Minibinder mutations against a UspA domain protein

Target, a UspA domain protein: MGQHILVPVDGSPQSEAALEYVLDSYADAEVTILHVVDPASPFGYGDDENFDFESYQAEGKRRHERATELLEEYGELASERGVAFDTRLKTGKPAVEILEAADDEDVDLIVMGSRGRSGVGRVLFGSVAETVTRRATVPVTIFKQRDDEKR

Starting design, a 65-residue minibinder: EPEPPFSEREGFMMYLALKALAQRLEAEGEDEDASIANKALAKVWERSTATIFHNEARRRRAQGQ

This is the structural model for those sequences.
């Protein structure tokens, strides 16, 4: 019997590597590929003091389009490998939505990158990975891409 | 095609209000209420995004058909 594995993705190299690891290592798994949009997250071109309606419309479209493209690309990757998969888009605080999705889907395992994309530079252990590891009721694998793989 | 529950501008105003409330509650250490505010913010954001795309689809049909 294959496992049901939740793989949160955000388009970072670490999240992509985590997904590829699962697809290559768990051929019999059912994989849920999850992306979370955090509407409170900084938008990346200016602070909240200059955020107007036009910027709100543009960021809404940009984030939706990016999320759609990301999930389509990763879904194609899973399909090419013949792995059973589902894609999910959630809105909210990433750690909360990941934990809720794990419970809602009754997953056996969460596999995620050690770092993700943030509005403030990257850290070795993102706060999302830390929170998920601490609060999950199922095993969590934190995938860390080796630095020498880029040579 | 269902009509959006609020206009794009209404969604923006609700977003601003809920984001400010969530930030204030977080700063005050009101974790339970902050969680509720962030859930509400997420709902408004999702509906706002749907409203944006619904209105664009309507405009495209009126122009490109």
């Amino acid at each position: 019997m294959g496992q049901h594995i939740l793989v949160p993705v955000d388009g970072s190299p670490q999240s992509e590597a985590a997904l590829e690891y699962v697809l290559d290592s768990y051929a019999d798994a059912e994989v849920t590929i999850l992306h979370v949009v955090d509407p409170a997250s900084p938008f990346g071109y200016g602070d909240d003091e200059n955020f107007d309606f036009e910027s709100y419309q543009a960021e809404g479209k940009r984030r939706h389009e990016r999320a759609t493209e990301l999930l389509e690309e990763y879904g194609e990757l899973a399909s090419e490998r013949g792995v059973a998969f589902d894609t999910r888009l959630k809105t909210g605080k990433p750690a909360v939505e990941i934990l809720e999705a794990a419970d809602d889907e009754d997953v056996d395992l969460i596999v995620m990158g050690s770092r993700g994309r943030s509005g403030v530079g990257r850290v070795l252990f993102g706060s999302v990975a830390e929170t998920v590891t601490r609060r999950a009721t199922v095993p969590v694998t934190i995938f860390k891409q080796r630095d020498d793989e880029k040579r | 095609e269902p009509e959006p529950p609020f206009s794009e501008r209404e969604g923006f105003m609700m977003y601003l209000a809920l984001k400010a409330l969530a930030q204030r509650l977080e700063a005050e250490g009101e974790d339970e209420d902050a969680s509720i505010a962030n859930k509400a913010l997420a709902k408004v954001w999702e509906r706002s995004t749907a409203t944006i795309f619904h209105n664009e689809a309507r405009r495209r049909r009126a122009q490109g058909q």

The site combined a target helix (F53, Y56, Q57, G60, K61, H64), neighbouring loops (P39, A40, F43, D48, F51, K93), the strand residue T91 and an acidic patch on another helix (E97, E100). Helix 1 of the binder set F12 and Y15 among the target's aromatic residues. Helix 2 placed W45 between target P39, Y56 and T91, with K39 reaching the acidic patch.

The structures and all reported effects came from computer prediction, not measurement. Each round mutated the baseline, meaning the best design up to that point, and was compared with it. Mutations always refer to the binder.

Round 1. F12Y+K39Y+V44F came out far behind in the prediction. In the baseline, F12 lay against target F51, D52, F53 and Y56, K39 formed salt bridges with target E97 and E100, and V44 only grazed target Y56. The variant could not be placed reliably on the target. Removing the lysine's charge or crowding the aromatic patch could each have contributed.

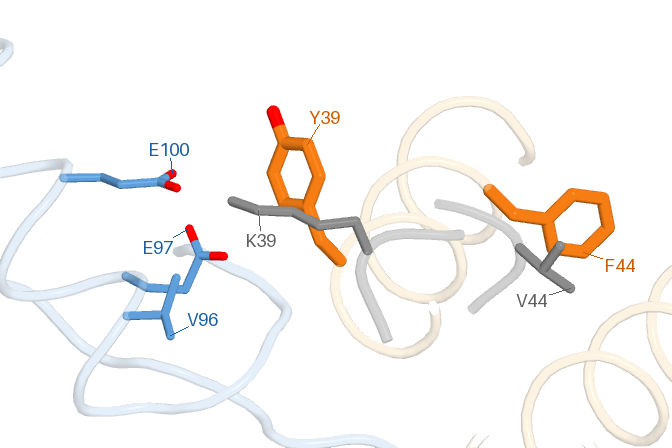
K39Y and V44F overlaid on the earlier pose near target V96, E97 and E100, with old side chains gray, new ones orange and target residues blue. These views use one predicted model apiece and draw its polar contacts as dashes; the description keeps to bonds found in a majority of the models.

Round 2. S35H outperformed the baseline in silico. This helix 2 serine had made no lasting contact, whereas the histidine just reached target V96 and E100. A larger polar ring may suit the edge of the acidic patch, although such light contact explains the gain only in part. S35H was carried forward.

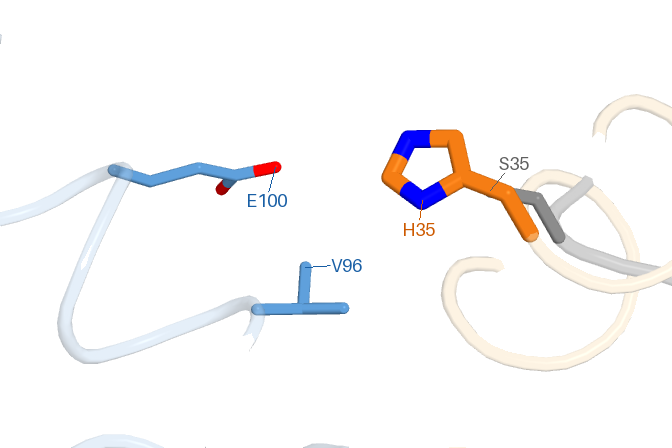
S35H beside target V96 and E100.

Round 3. Q23W+A42R+R60Q greatly reduced predicted binding, leaving no dependable model of the complex. A42 had rested on target T91, while Q23 merely brushed target Y45 and R60 had no steady partner. A long, charged arginine may not fit where the alanine's methyl group sat, but its effect was not separated from the others.

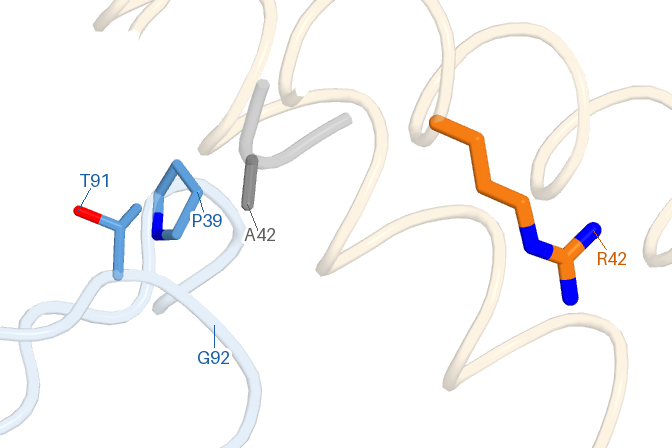
A42R overlaid on the earlier pose, with target P39, T91 and G92.

Round 4. With K19R+R60K+R61K, predicted binding was essentially unchanged. Arginine at position 19 kept the lysine's contact with target A40 and formed a salt bridge with target D47. Binder positions 60 and 61 had no stable contacts before or after. All three swaps preserved positive charge, which may be why they were tolerated. The baseline stayed as it was.

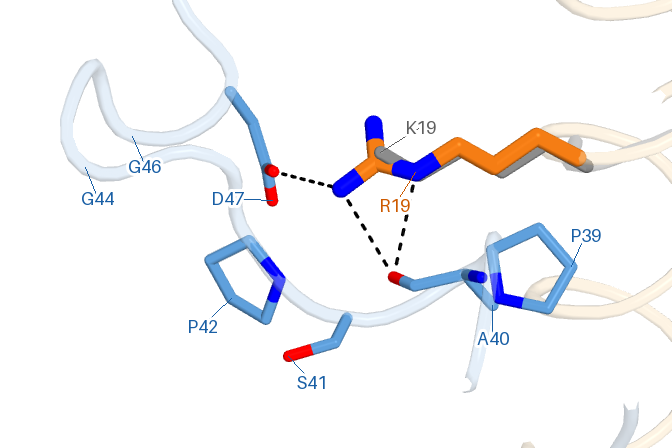
K19R with target P39, A40, D47 and nearby residues.

Round 5. A42T+F53E underperformed in silico. The threonine kept the contact with target T91 and extended it to G92, and the backbone of binder G11 gained a hydrogen bond to target Y56. However, binder F53 had leaned on target H64, which the glutamate hardly reached. Losing that nonpolar contact is a plausible cause, though the β-branched threonine may also have been unfavorable in a helix.

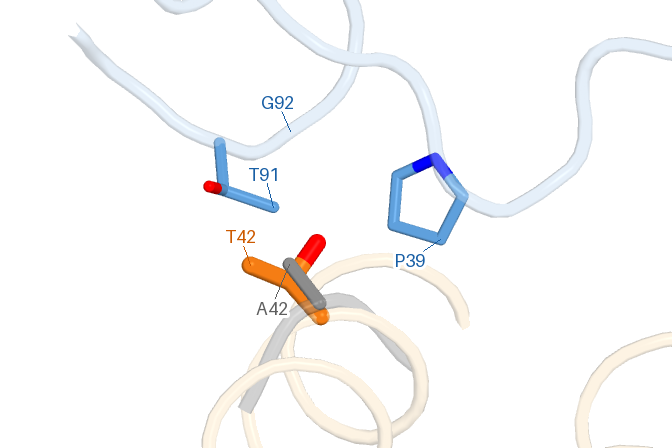
A42T with target P39, T91 and G92.

Round 6. W45N, on its own, was expected to hurt severely. The tryptophan had bridged target P39, Y56, G60, R63 and T91, and with asparagine the model found no convincing way to dock the binder. A small polar amide cannot cover the surface that an indole does, so W45 appeared to be a central anchor.

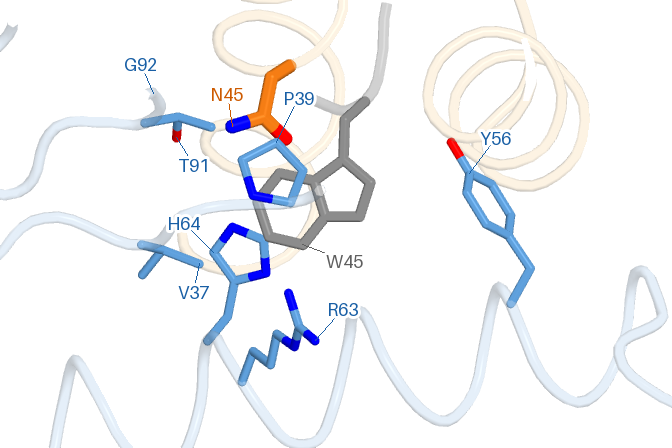
W45N overlaid on the earlier pose, with target P39, Y56, R63, T91 and their neighbours.

Round 7. F12Y+K39N+E46L fell far behind in the prediction. Y12 made hydrogen bonds to the backbone of target F51 and F53, but no longer packed against F51. N39 lost the salt bridges to target E97 and E100, and L46 still touched target T91 without the glutamate's hydrogen bond. The new backbone bonds evidently did not offset these losses. As in round 1, positions 12 and 39 changed together, so neither could be blamed alone.

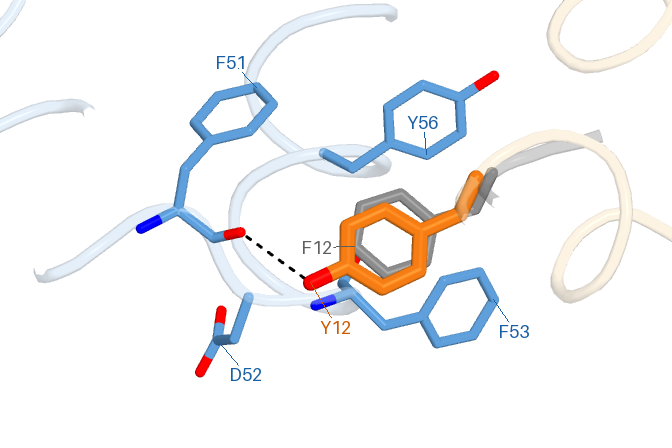
F12Y with target F51, D52, F53 and Y56.

Round 8. Predicted binding dropped sharply with F12L+E26L+R60L, and the binder's placement became uncertain. Leucine removed the ring that had sat among target F51, F53 and Y56, and at position 26 it removed the charge that had paired with target K93. R60 had no regular contact to lose. K39 was intact this time, suggesting that position 12 might matter in its own right.

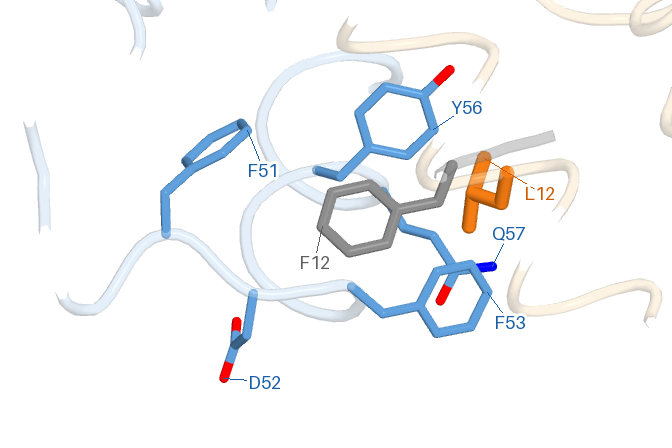
F12L overlaid on the earlier pose, with target F51, D52, F53, Y56 and Q57.

Round 9. R9E+F53Y+R59H came out level with the baseline in the prediction and was not kept. E9 lay against target F53 as the arginine had, despite the reversed charge. The binder shifted: Y53 retained target H64, added L71 and L89 and hydrogen-bonded to T87, while H59 met target F85 through packing and a backbone hydrogen bond. Binder T51 and R58 also gained contacts, but I52 left target Q57. The rearranged interface brought no net benefit.

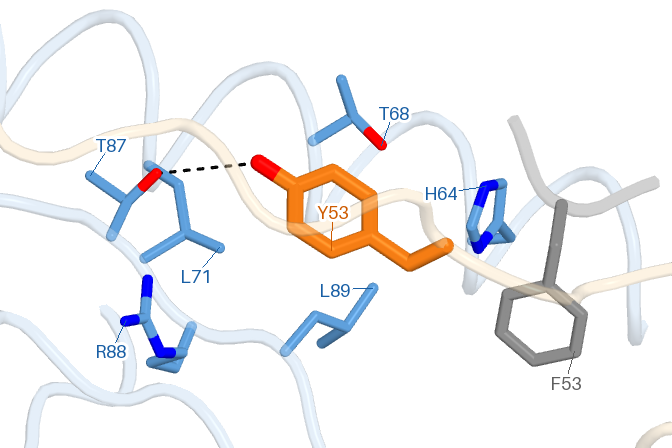
F53Y with target H64, L71, T87 and L89, the old binder overlaid on the new pose.

Round 10. Y15L+V44A+I52R underperformed badly in silico and gave no trustworthy complex. Y15 had covered target P39 and Y56 while hydrogen-bonding to the P39 backbone, which a leucine side chain cannot do. V44 had been marginal. I52 had touched target Q57, and an arginine there would bring positive charge near target K61. Either Y15L or I52R could plausibly account for much of the loss.

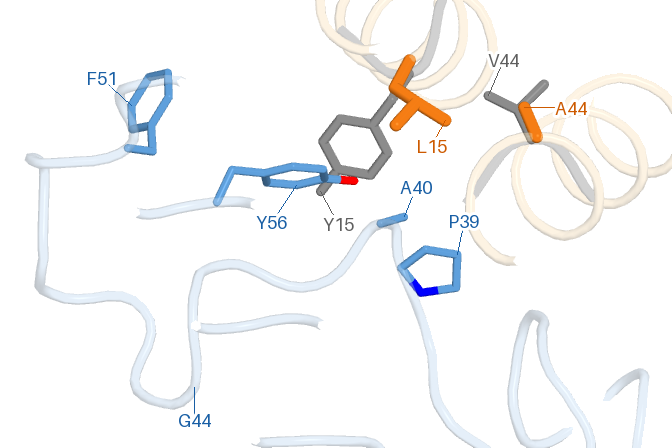
Y15L and V44A with target P39, A40, F51 and Y56.

Round 11. R60N left predicted binding about the same and was not adopted. Neither arginine nor asparagine engaged the target consistently from this spot near the binder's C-terminus. That tolerance suggested that the large losses in rounds 3 and 8 came from mutations other than those at position 60.

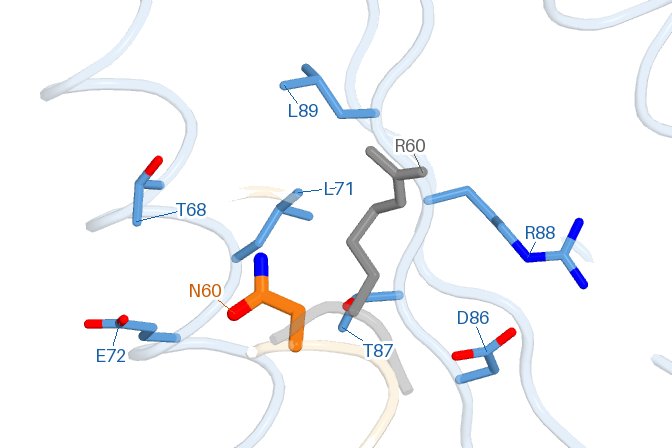
R60N with target L71, E72, D86, T87 and surrounding residues.

Round 12. A20G+T49I improved predicted binding. T49 had only skimmed target G60 and H64 in the baseline, whereas isoleucine settled against both. Glycine leaves an open spot on a helix surface, which a larger nonpolar side chain could fill. Binder position 20 had no steady contact as either residue, making T49I the likelier source of the gain, though it was not tested alone. Both mutations joined the baseline.

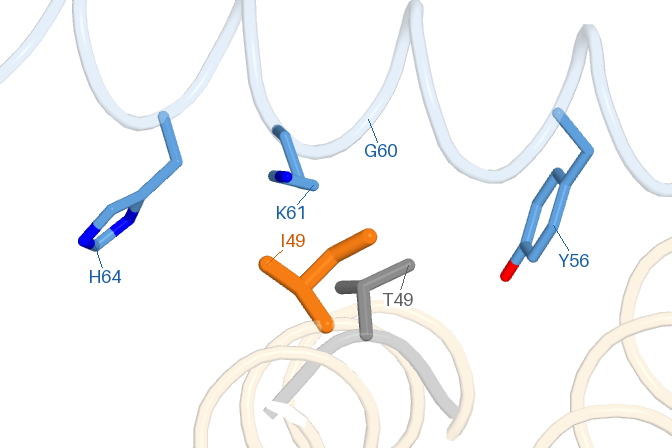
T49I with target Y56, G60, K61 and H64.

Round 13. K39E+A42S was expected to hurt substantially. E39 lost the salt bridges to target E97 and E100, which would now repel it, and S42 no longer rested on target T91. The binder moved, bringing W45, E46 and I49 into new interactions with target P39, while Y15 lost its hold on target P39 and Y56. Charge reversal was a likely driver, although the serine may have contributed.

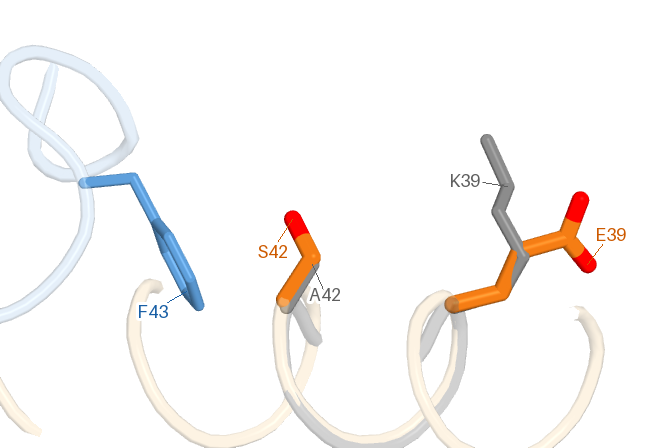
A42S and K39E with target F43, the old binder overlaid on the new pose.

Round 14. E8F+K19Q+L41M finished well behind in the prediction, with no settled binding position. E8 had touched target F53 and hydrogen-bonded to Q57, a bond that phenylalanine cannot make. K19 and L41 had both contacted target A40, with L41 also covering P39. The mutations disturbed separate parts of the interface at once, and their individual costs remained unknown.

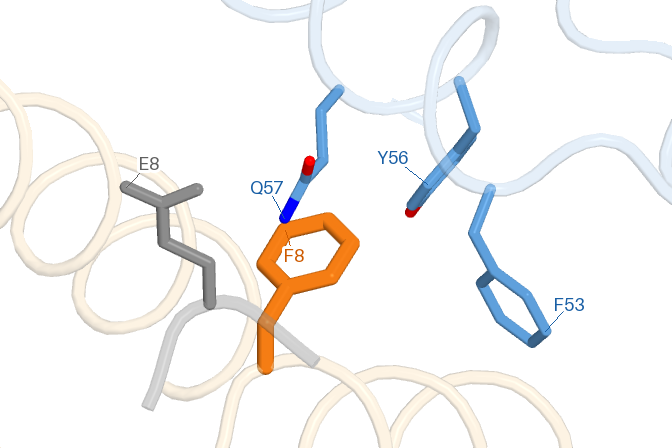
E8F with target F53, Y56 and Q57.

Round 15. R9E+E26D+F53L performed on a par with the baseline in silico and was not retained. E9 again kept the contact with target F53. The shorter D26 lost the salt bridge to target K93, and L53 stayed on target H64 while giving up K61. The salt bridge therefore seemed dispensable, which pointed back to F12L in round 8. Binder position 53 appeared to accept several largely nonpolar side chains.

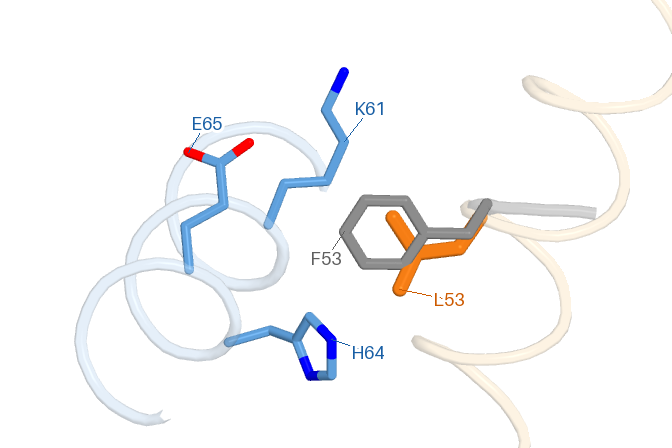
F53L with target K61, H64 and E65.

Round 16. Q23F+S48G+T51V came out ahead in the prediction. Binder positions 23 and 51 had no persistent contacts before or after. G48 gave up the serine's hydrogen bond to target Y56 and most of its contact there, but binder I52 now met Y56, and Y15 met target F51. Removing the serine side chain may have let the surfaces close more snugly, although no mutation was isolated. All three were carried forward.

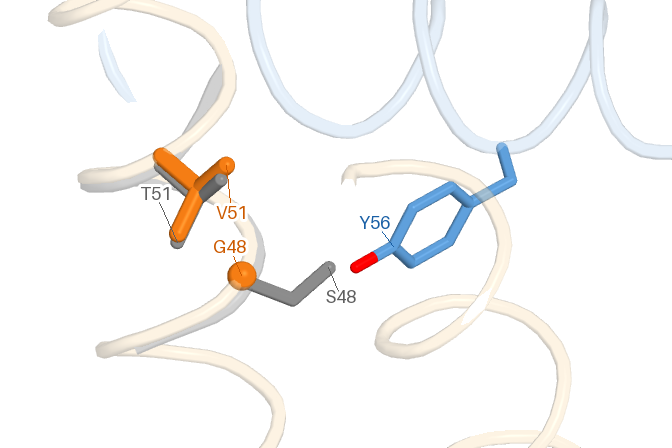
S48G and T51V with target Y56.

Round 17. N38Q+K39Y+E46L strongly reduced predicted binding, and no reliable arrangement emerged. N38 had lain against target K93, and glutamine lengthened that side chain. K39Y removed the charge facing target E97 and E100, while E46L removed the group that hydrogen-bonded to target T91. Those last two losses echoed round 7, this time with F12 intact.

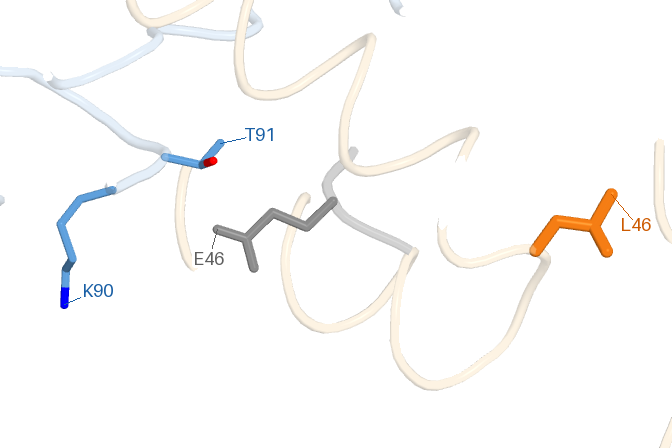
E46L overlaid on the earlier pose, with target K90 and T91.

Round 18. N38F was expected to make little difference and was not kept. The phenylalanine preserved the contact with target K93 and also reached A40, which binder F23 now touched as well. The contacts did not explain why this extra nonpolar surface brought no gain.

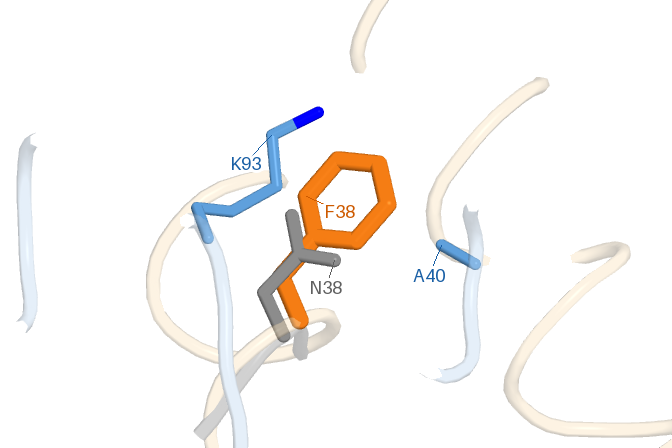
N38F with target A40 and K93.

Round 19. E8Q+K19R+I52M underperformed the baseline in silico. Q8 stayed against target F53 but lost the hydrogen bond to Q57. In this baseline K19 touched target A40 and paired with D48, whereas R19 did neither and only grazed target Y45 and F51. M52 kept target Q57 and K61 but lost Y56. Since K19R had been tolerated in round 4, the setback may have reflected the other mutations or the changed baseline.

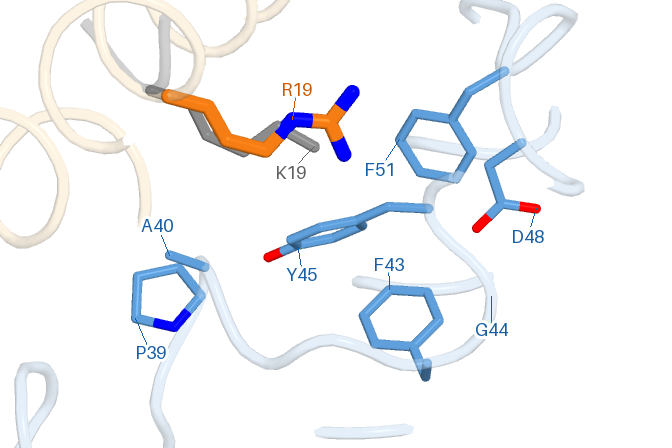
K19R with target A40, Y45, D48, F51 and neighbouring residues.

The best design was the one from round 16, carrying A20G+Q23F+S35H+S48G+T49I+T51V. It came out far ahead of the starting design in the prediction, and its interface was modelled with confidence.

Final design: EPEPPFSEREGFMMYLALKGLAFRLEAEGEDEDAHIANKALAKVWERGIAVIFHNEARRRRAQGQ

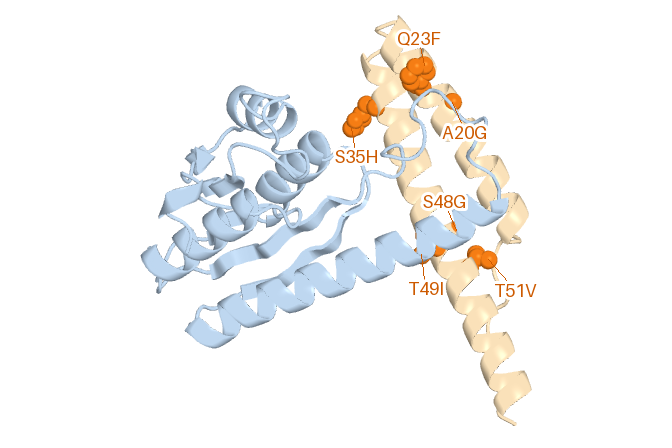
The final complex, with the target pale blue, the binder pale orange and side chains that differ from the start shown as orange spheres.

Against this target, the predictions favored an aromatic core. Binder W45, spanning target P39, Y56, G60 and T91, was the one anchor demonstrated by a single mutation. Results from combined mutations also supported phenylalanine at binder position 12, among target F51, F53 and Y56, and tyrosine at 15, hydrogen-bonded to the target P39 backbone.

Around that core, they favored a positive charge at binder position 39 facing target E97 and E100. Every variant that replaced this lysine fared far worse, though always alongside other changes. Histidine at binder position 35 was expected to help nearby. On the same evidence from combinations, alanine at 42 and glutamate at 46 were worth keeping against target T91, as was glutamate at 8 against target Q57.

Along the target helix from Y56 to H64, the predictions favored nonpolar packing: isoleucine at binder positions 49 and 52, and phenylalanine, tyrosine or leucine at 53, with room for glycine at 48. Binder positions 9, 38 and 60 tolerated substitution without offering gains. The changes to avoid were shrinking the aromatic anchors, removing or reversing the charge at 39, enlarging position 42 and putting charged side chains at 52 or 53.